The target was a TetR family transcriptional regulator from Actinomycetes, possibly a single domain of it.

Target sequence: MPRIDAPTVAEHRANQERALLDAARVVLLQKGPQAVTPAAVGAAAGLARSSVYKYFRSGDEILAKIVSDALAEWGERVRDTVERAETPAGQLDAYVRTTLALAASGAHRIAVLGGTLPRDEAARRDLAHAHHDLAAPLRAALNDMGNPDPDLTADLIDGALGRAIERIDSGRLHDEIAPETVAFVRRAVGISHRPPRTRSKS

Starting binder sequence: MSEEKLKKKLEILKALKEMLIQKANEFDQIVRKFIAKVRRKGGKVTEEDKEEFVRQLEDLFKRIRIIVTALLKLFDE

Backbone model:
Amino acid sequence: MPRIDAPTVAEHRANQERALLDAARVVLLQKGPQAVTPAAVGAAAGLARSSVYKYFRSGDEILAKIVSDALAEWGERVRDTVERAETPAGQLDAYVRTTLALAASGAHRIAVLGGTLPRDEAARRDLAHAHHDLAAPLRAALNDMGNPDPDLTADLIDGALGRAIERIDSGRLHDEIAPETVAFVRRAVGISHRPPRTRSKS
Amino acid sequence: MSEEKLKKKLEILKALKEMLIQKANEFDQIVRKFIAKVRRKGGKVTEEDKEEFVRQLEDLFKRIRIIVTALLKLFDE
């Protein structure tokens, strides 16, 4: 009977790849995207450069992978929170609040730093798909609300979120920014109904 | 150190913390999978089952060490 490769061999390779990717994330965060090379990643993981080449062809491939994974993880966290909301307006609120909370936590850093220098055409396409996928819950909520142009409205909302994130990155408190951003977005999509029991405290 | 350098180091610290939170989520998933296996087998897990569980944890801790080493270097200056 032919034996398939032991699960421990395939598991070991997968674990080594994950270790290399975590090392690459560390290199990216500390030294920037141009520092993400097989040599630097190997050193951070305690592996020889030749071992890194068994997994990745280049620093560009490594960078594309960690950015794509970061966007997918960000999208999953957003989608999970949005799907728990009971109404399309609640889904809109959840999208805005979760995006700003993740930015305030630092979860956006890998995607932002790594996304500034995609040089490979396949990597650019993968990043474009991942960015489009991030807004899918927002477009769905807008469509369910009867918004006349969910694609354009989502783009405008993401633009406003980008500016709010810049304020948070510059030192503004998330708790100050998020309620005002939610209120702005609600006005922009024409929601006149106020959420029940949202009262400021003194 | 300058306020700008401190702000940058704090942002890196926040990102490294997010990486550790993701490792905590991986730990939870590894344990949940093992609990499910134990329940499916009525508590009759094999030596191979236990060895796989331990290997998964050991590999996770190796990756956590990479992050912790980065934390140590962050404030060395």
């Amino acid at each position: 009977m032919p034996r398939i490769d032991a699960p421990t061999v395939a598991e070991h390779r997968a674990n080594q790849e994950r270790a290399l990717l975590d090392a690459a994330r560390v290199v990216l965060l500390q030294k920037g995207p141009q520092a993400v090379t097989p040599a630097a990643v190997g050193a951070a993981a305690g592996l020889a450069r030749s071992s890194v080449y068994k997994y990745f062809r280049s620093g560009d491939e490594i960078l594309a992978k960690i950015v794509s994974d970061a966007l997918a993880e960000w999208g999953e966290r957003v989608r999970d929170t949005v799907e728990r909301a009971e109404t399309p307006a609640g889904q809109l609120d959840a999208y805005v609040r979760t995006t700003l909370a993740l930015a305030a936590s630092g979860a956006h850093r890998i995607a932002v730093l790594g996304g500034t220098l995609p040089r490979d055409e396949a990597a650019r396409r993968d990043l474009a798909h991942a960015h489009h996928d991030l807004a899918a819950p927002l477009r769905a909520a807008l469509n369910d609300m009867g918004n006349p142009d969910p694609d354009l409205t989502a783009d405008l909302i993401d633009g406003a979120l980008g500016r709010a994130i810049e304020r948070i990155d510059s030192g503004r408190l998330h708790d100050e920014i998020a309620p005002e951003t939610v209120a702005f977005v609600r006005r922009a999509v024409g929601i006149s109904h106020r959420p029940p029991r949202t009262r400021s405290k003194s | 150190m300058s306020e700008e350098k401190l702000k940058k180091k704090l942002e890196i610290l926040k990102a490294l913390k997010e990486m550790l939170i993701q490792k905590a989520n991986e730990f939870d998933q590894i344990v949940r999978k093992f609990i499910a296996k134990v329940r499916r087998k009525g508590g009759k897990v094999t030596e191979e089952d236990k060895e796989e569980f331990v290997r998964q944890l050991e590999d996770l801790f190796k990756r956590i060490r990479i992050i912790v080493t980065a934390l140590l270097k962050l404030f060395d200056e």

All structures and binding outcomes described here were computed rather than measured.

## Candidate 1: A15M

The starting design served as the first template. Its Ala15, on helix 1, rested against target Leu29 and Arg109. The A15M variant was predicted to be detrimental to binding, and the template stayed as it was.

Methionine kept both contacts and reached target Ala107 and Ile110, but binder Lys17 lost its hydrogen bond to the backbone of target Ser105. A side chain larger than alanine probably unsettled the fit of the helix.

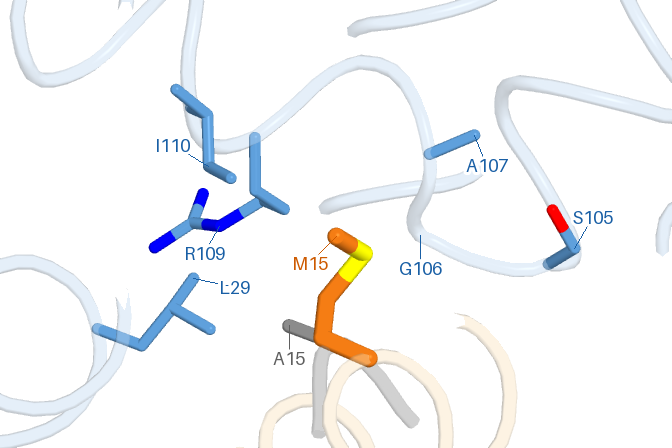
A15M beside target Leu29, Ala107, Arg109 and Ile110, with the old side chain in gray, the new one in orange and target residues in blue. Only one of the repeated predictions is pictured each time, with dashes for its possible hydrogen bonds; some don't hold up in repeat predictions, and the text doesn't count them.

## Candidate 2: K23R

Binder Lys23, on helix 1, formed a salt bridge with target Asp22. By the model's reckoning, the K23R variant was a stronger binder, and it became the template.

Arginine kept the bridge, although it lay near the like charge of target Arg25. Binder Lys14 also settled against target Ser105, and binder Arg63 against Asp22. The broad guanidinium group of arginine may have paired with the carboxylate better than lysine's single amine.

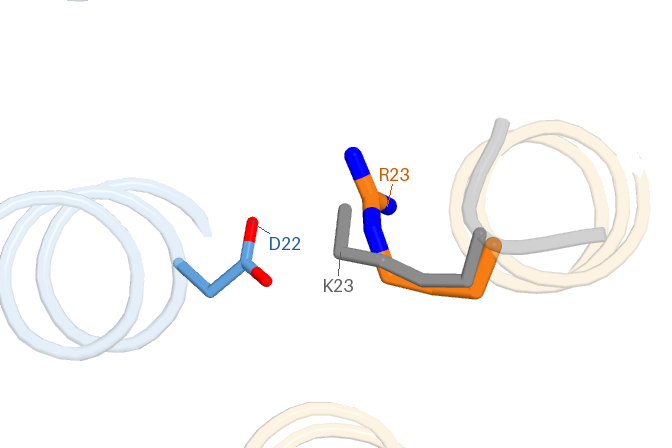
K23R beside target Asp22.

## Candidate 3: A70F

Binder Ala70, on helix 2, touched target Val26 and made a backbone hydrogen bond to target Gln30. Were the binder to take on A70F, the predicted result would be a loss of binding, so it was not adopted.

Phenylalanine contacted target Val26, Gln30 and Ala44, but the hydrogen bond disappeared and binder Ile12 parted from Gln30. The site seemed to have little room beyond a methyl group.

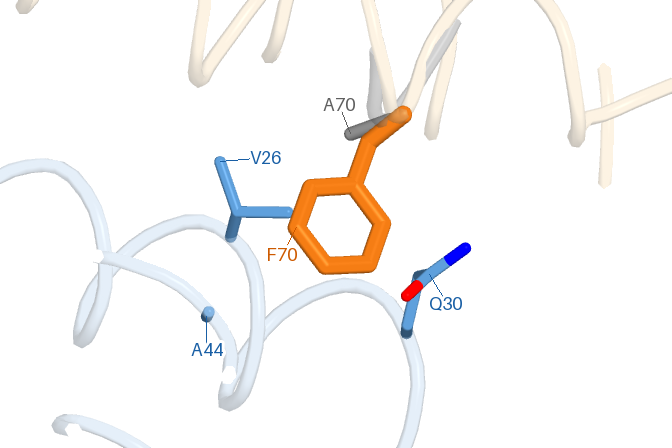
A70F among target Val26, Gln30 and Ala44.

## Candidate 4: E51R

Binder Glu51, on helix 2, had no lasting contact with the target. E51R was binding-neutral in the prediction, and the template was retained.

Arginine lay against target Asp5, and binder Arg55 hydrogen-bonded to that residue's backbone. These contacts were near the target's N-terminus, where exposure to water and chain flexibility may have made them worth little.

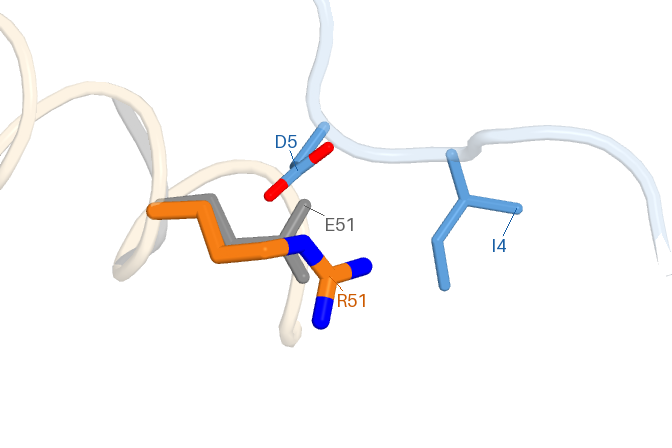
E51R near target Ile4 and Asp5.

## Candidate 5: E52K

Binder Glu52, on helix 2, sat close to another negative charge, target Glu11. What E52K did, basically, was leave predicted binding as it was, so the template did not change.

The like-charge pairing vanished, but lysine found no stable partner. The original repulsion had probably been mild, as it often is between flexible side chains screened by water.

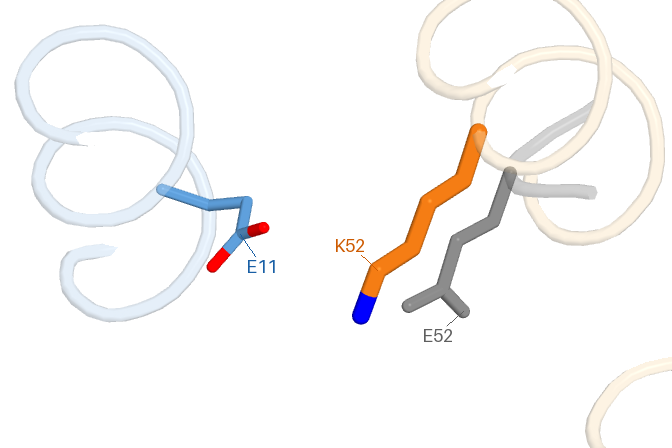
E52K near target Glu11.

## Candidate 6: M19F

Binder Met19, on helix 1, lay against target Asp22 and Arg25. The M19F variant was computed to be highly detrimental and was set aside.

Phenylalanine kept Arg25 but traded Asp22 for target Leu29 and Ile110. Meanwhile, binder Ala15 lost target Arg109, and binder Leu16 lost Leu29. A rigid ring apparently could not follow the path of the flexible methionine, and may have displaced its neighbors.

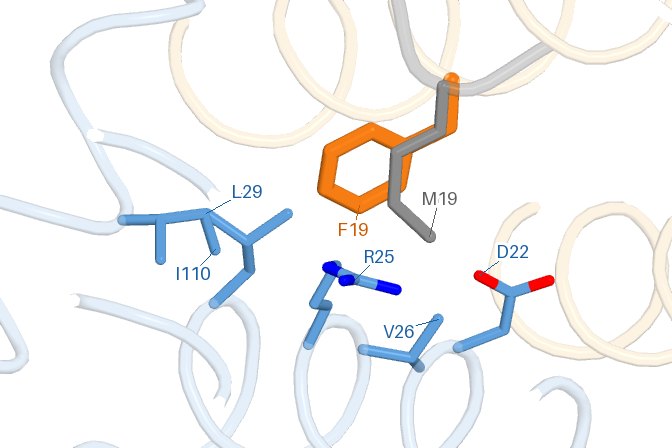
M19F among target Asp22, Arg25, Leu29 and Ile110.

## Candidate 7: R63Y

Binder Arg63, on helix 2, formed a salt bridge with target Asp22 and leaned on Asp22, Ala19 and the similarly charged Arg18. By the model's reckoning, R63Y made a far weaker binder than the template, which was kept.

The variant could not be placed reliably on the target, leaving no new contacts to interpret. Tyrosine cannot form a salt bridge, so the missing charge was a plausible cause, though the ring's shape may also have mattered.

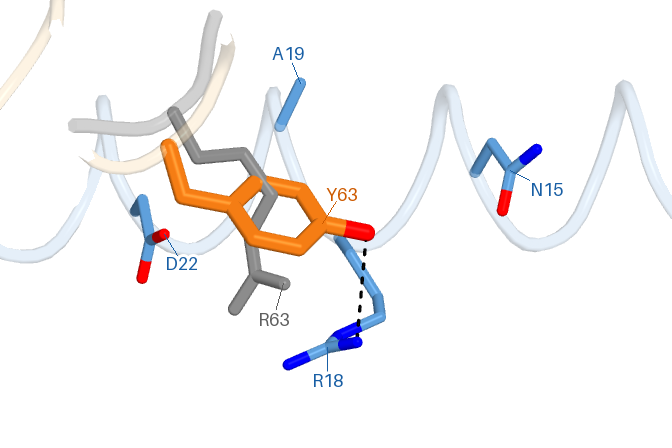
R63Y with target Asn15, Arg18, Ala19 and Asp22.

## Candidate 8: K14M

Binder Lys14, on helix 1, hydrogen-bonded to the backbone of target Ala104 and touched target Ser105. Were the binder to take on K14M, essentially no change in binding would be expected. The template kept its lysine.

Methionine preserved the Ser105 contact but gave up the hydrogen bond. That bond probably contributed little, since water can satisfy an exposed amine and carbonyl about as well as they satisfy each other.

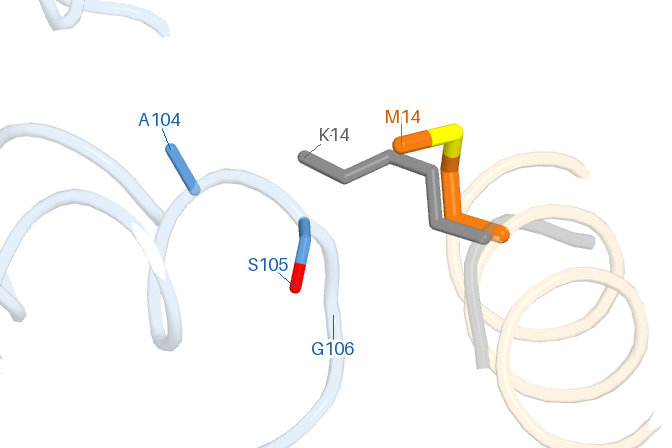
K14M beside target Ala104, Ser105 and Gly106.

## Candidate 9: I66W

Binder Ile66, on helix 2, fitted against target Ala19 and Ala23. I66W was a large predicted loss for binding and was not carried forward.

Tryptophan left both alanines and touched target Ala45 instead. Binder Met19 lost target Asp22, while binder Ile12 and Ala70 both lost target Gln30. Alanines let helices approach closely, and the bulky indole probably wedged that close fit apart.

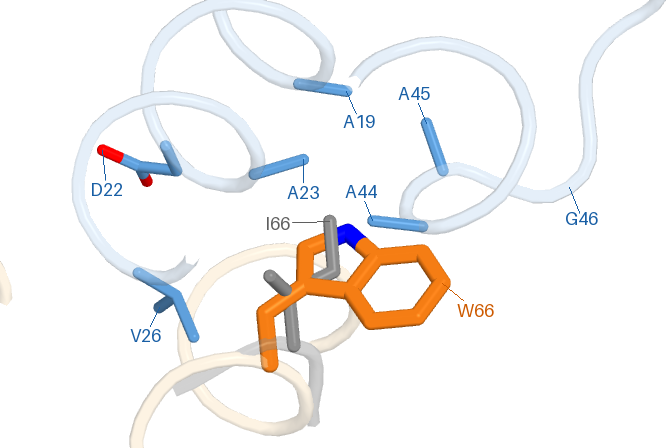
I66W near target Ala19, Ala23, Ala44 and Ala45.

## Candidate 10: A70N

Binder Ala70 still touched target Val26, with its backbone hydrogen-bonded to target Gln30. What A70N did, according to the model, was reduce binding, so alanine stayed.

Asparagine retained both interactions and added a hydrogen bond to the backbone of target Ala44, so the contacts alone did not explain the decline. With both a polar and an aromatic replacement faring worse, small size appeared to be what suited this position.

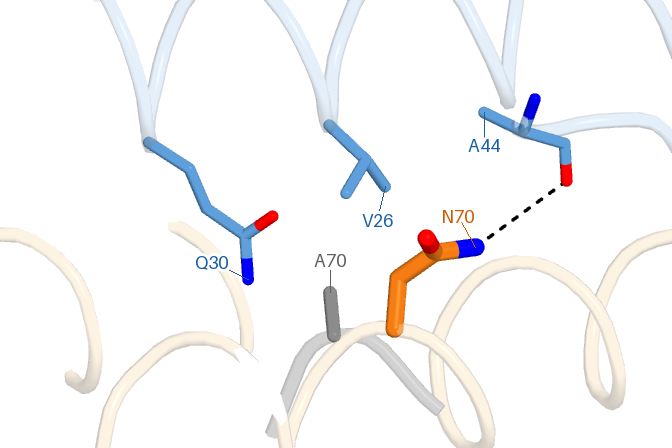
A70N among target Val26, Gln30 and Ala44.

## Candidate 11: I35E

Binder Ile35, on helix 1, made no persistent contact with the target. The I35E variant was predicted to be beneficial and became the template, with Arg23 still in place.

Glutamate did not engage the target either, and the backbone hydrogen bond from binder Ala70 to target Gln30 was lost. The contacts offered no explanation for the gain. An effect on the binder's own helix or overall charge was possible but unproven.

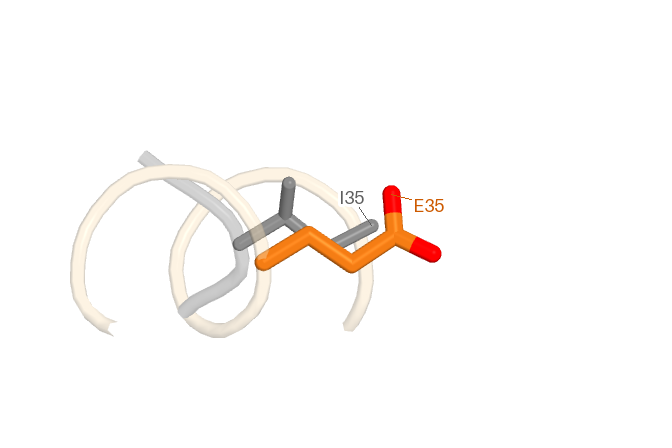
I35E, with no target residue near enough to be shown.

## Candidate 12: M19F

M19F was tried again, now in the template carrying Glu35, where binder Met19 still touched target Asp22 and Arg25. By the model's reckoning, the variant was a much weaker binder, and methionine was retained.

The ring again left Asp22 and contacted target Arg25, Leu29 and Ile110. This time binder Ala15 and Leu16 lost no contacts, which suggested that the trouble lay mainly in the ring's own fit.

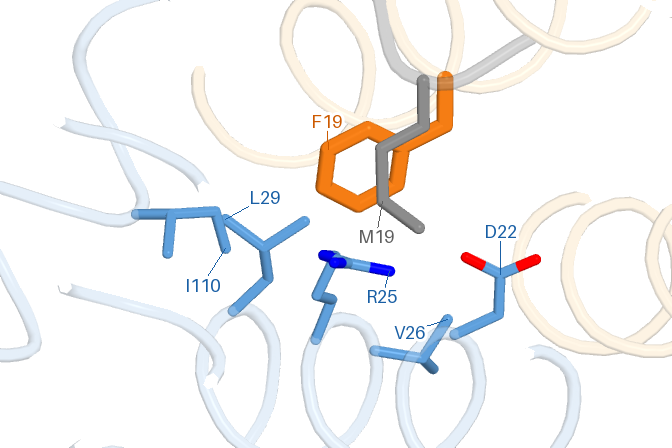
M19F in the Glu35 template, among target Asp22, Arg25, Leu29 and Ile110.

## Candidate 13: A15V

Binder Ala15 remained against target Leu29 and Arg109. Were the binder to take on A15V, the expected result would be a loss of binding, so the template stood.

Valine added contacts with target Gly106 and Ile110. However, binder Lys17 and Glu18 both lost their hydrogen bonds to target Ser105, and binder Ile12 lost target Gln30. As with methionine, extra bulk seemed to gain local packing at the expense of neighboring interactions.

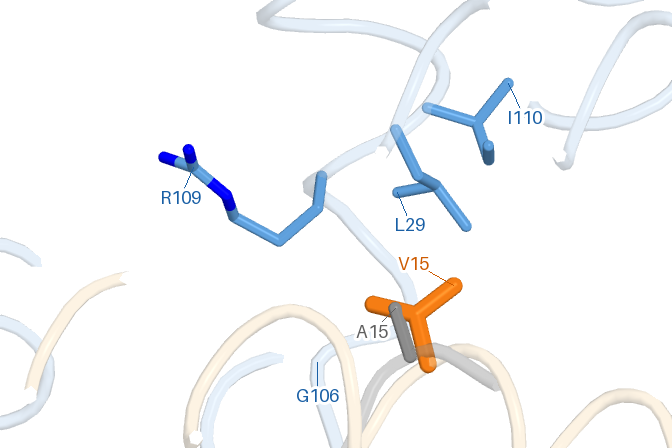
A15V among target Leu29, Gly106, Arg109 and Ile110.

## Candidate 14: D49E

Binder Asp49, on helix 2, had no regular partner on the target. D49E was computed to be binding-neutral and was not adopted.

Glutamate likewise stayed clear of the target, and no other contacts changed. A substitution that preserved charge away from the interface presumably had little to act on.

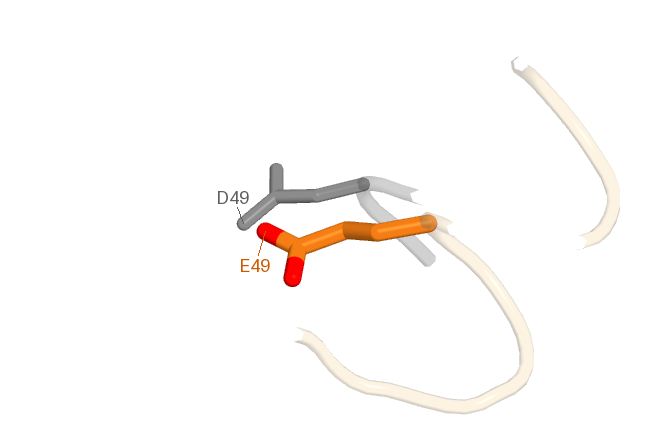
D49E, with no target residue within drawing range.

## Candidate 15: D59Y

Binder Asp59, on helix 2, touched target Asn15 and hydrogen-bonded to it. What D59Y did, basically, was boost predicted binding, and this candidate became the template.

Tyrosine gave up the hydrogen bond but lay against both target Asn15 and Glu11. That glutamate also gained a salt bridge with binder Arg55 and a hydrogen bond with binder Gln56. The ring probably covered more surface, while removing a negative charge may have let target Glu11 approach its new partners.

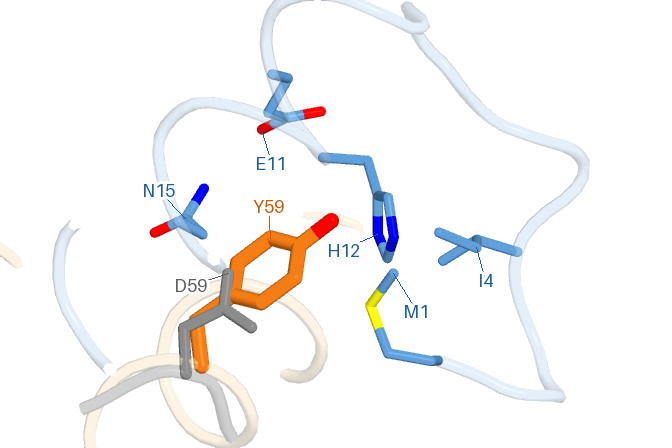
D59Y near target Ile4, Glu11, His12 and Asn15.

## Candidate 16: I12F

Binder Ile12, on helix 1, nestled against target Leu29 and Gln30. The I12F variant was judged inconsequential for predicted binding, and the template kept isoleucine.

Phenylalanine held the same contacts, but binder Leu16 lost target Leu29 and binder Ala70 lost target Val26. Any benefit from the larger ring may have been offset by looser packing nearby.

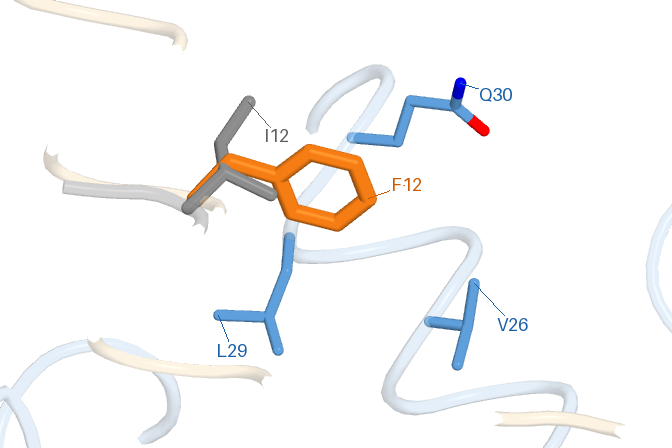
I12F beside target Val26, Leu29 and Gln30.

## The best design

Candidate 15, carrying K23R/I35E/D59Y, was the best overall. It was predicted to bind far better than the starting design, and its interface was modelled with confidence.

Final binder sequence: MSEEKLKKKLEILKALKEMLIQRANEFDQIVRKFEAKVRRKGGKVTEEDKEEFVRQLEYLFKRIRIIVTALLKLFDE

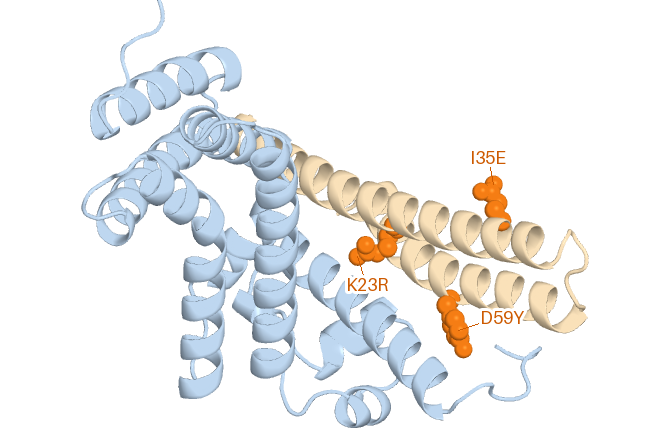
The whole final complex, with the target in pale blue, the binder in pale orange and the side chains changed by K23R/I35E/D59Y as orange spheres.

## What the predictions favored

The predictions favored positive charge around target Asp22, supplied by binder Arg23 and Arg63. Arginine outperformed lysine at position 23, and tyrosine at position 63 was very costly. At binder position 59, tyrosine was preferred to aspartate against target Glu11 and Asn15. Salt bridges from binder Glu11 to target Arg109 and from binder Glu18 to target Arg77 were also present in the best design, but were never tested by substitution.

Close packing called for restraint in size. The model preferred flexible methionine at binder position 19, against target Asp22 and Arg25, and isoleucine at position 66, against target Ala19 and Ala23. It favored alanine at binder position 15, facing target Leu29 and Arg109, and at position 70, facing target Val26. Binder position 12 accepted either isoleucine or phenylalanine, and position 14 either lysine or methionine. The substitutions at positions 49, 51 and 52 made little difference, while glutamate was favored at 35 for reasons that remained unclear.

The changes to avoid, by these predictions, were aromatic rings at binder positions 19, 63 and 66, and enlargement of the alanines at 15 and 70, even when the larger side chain added contacts.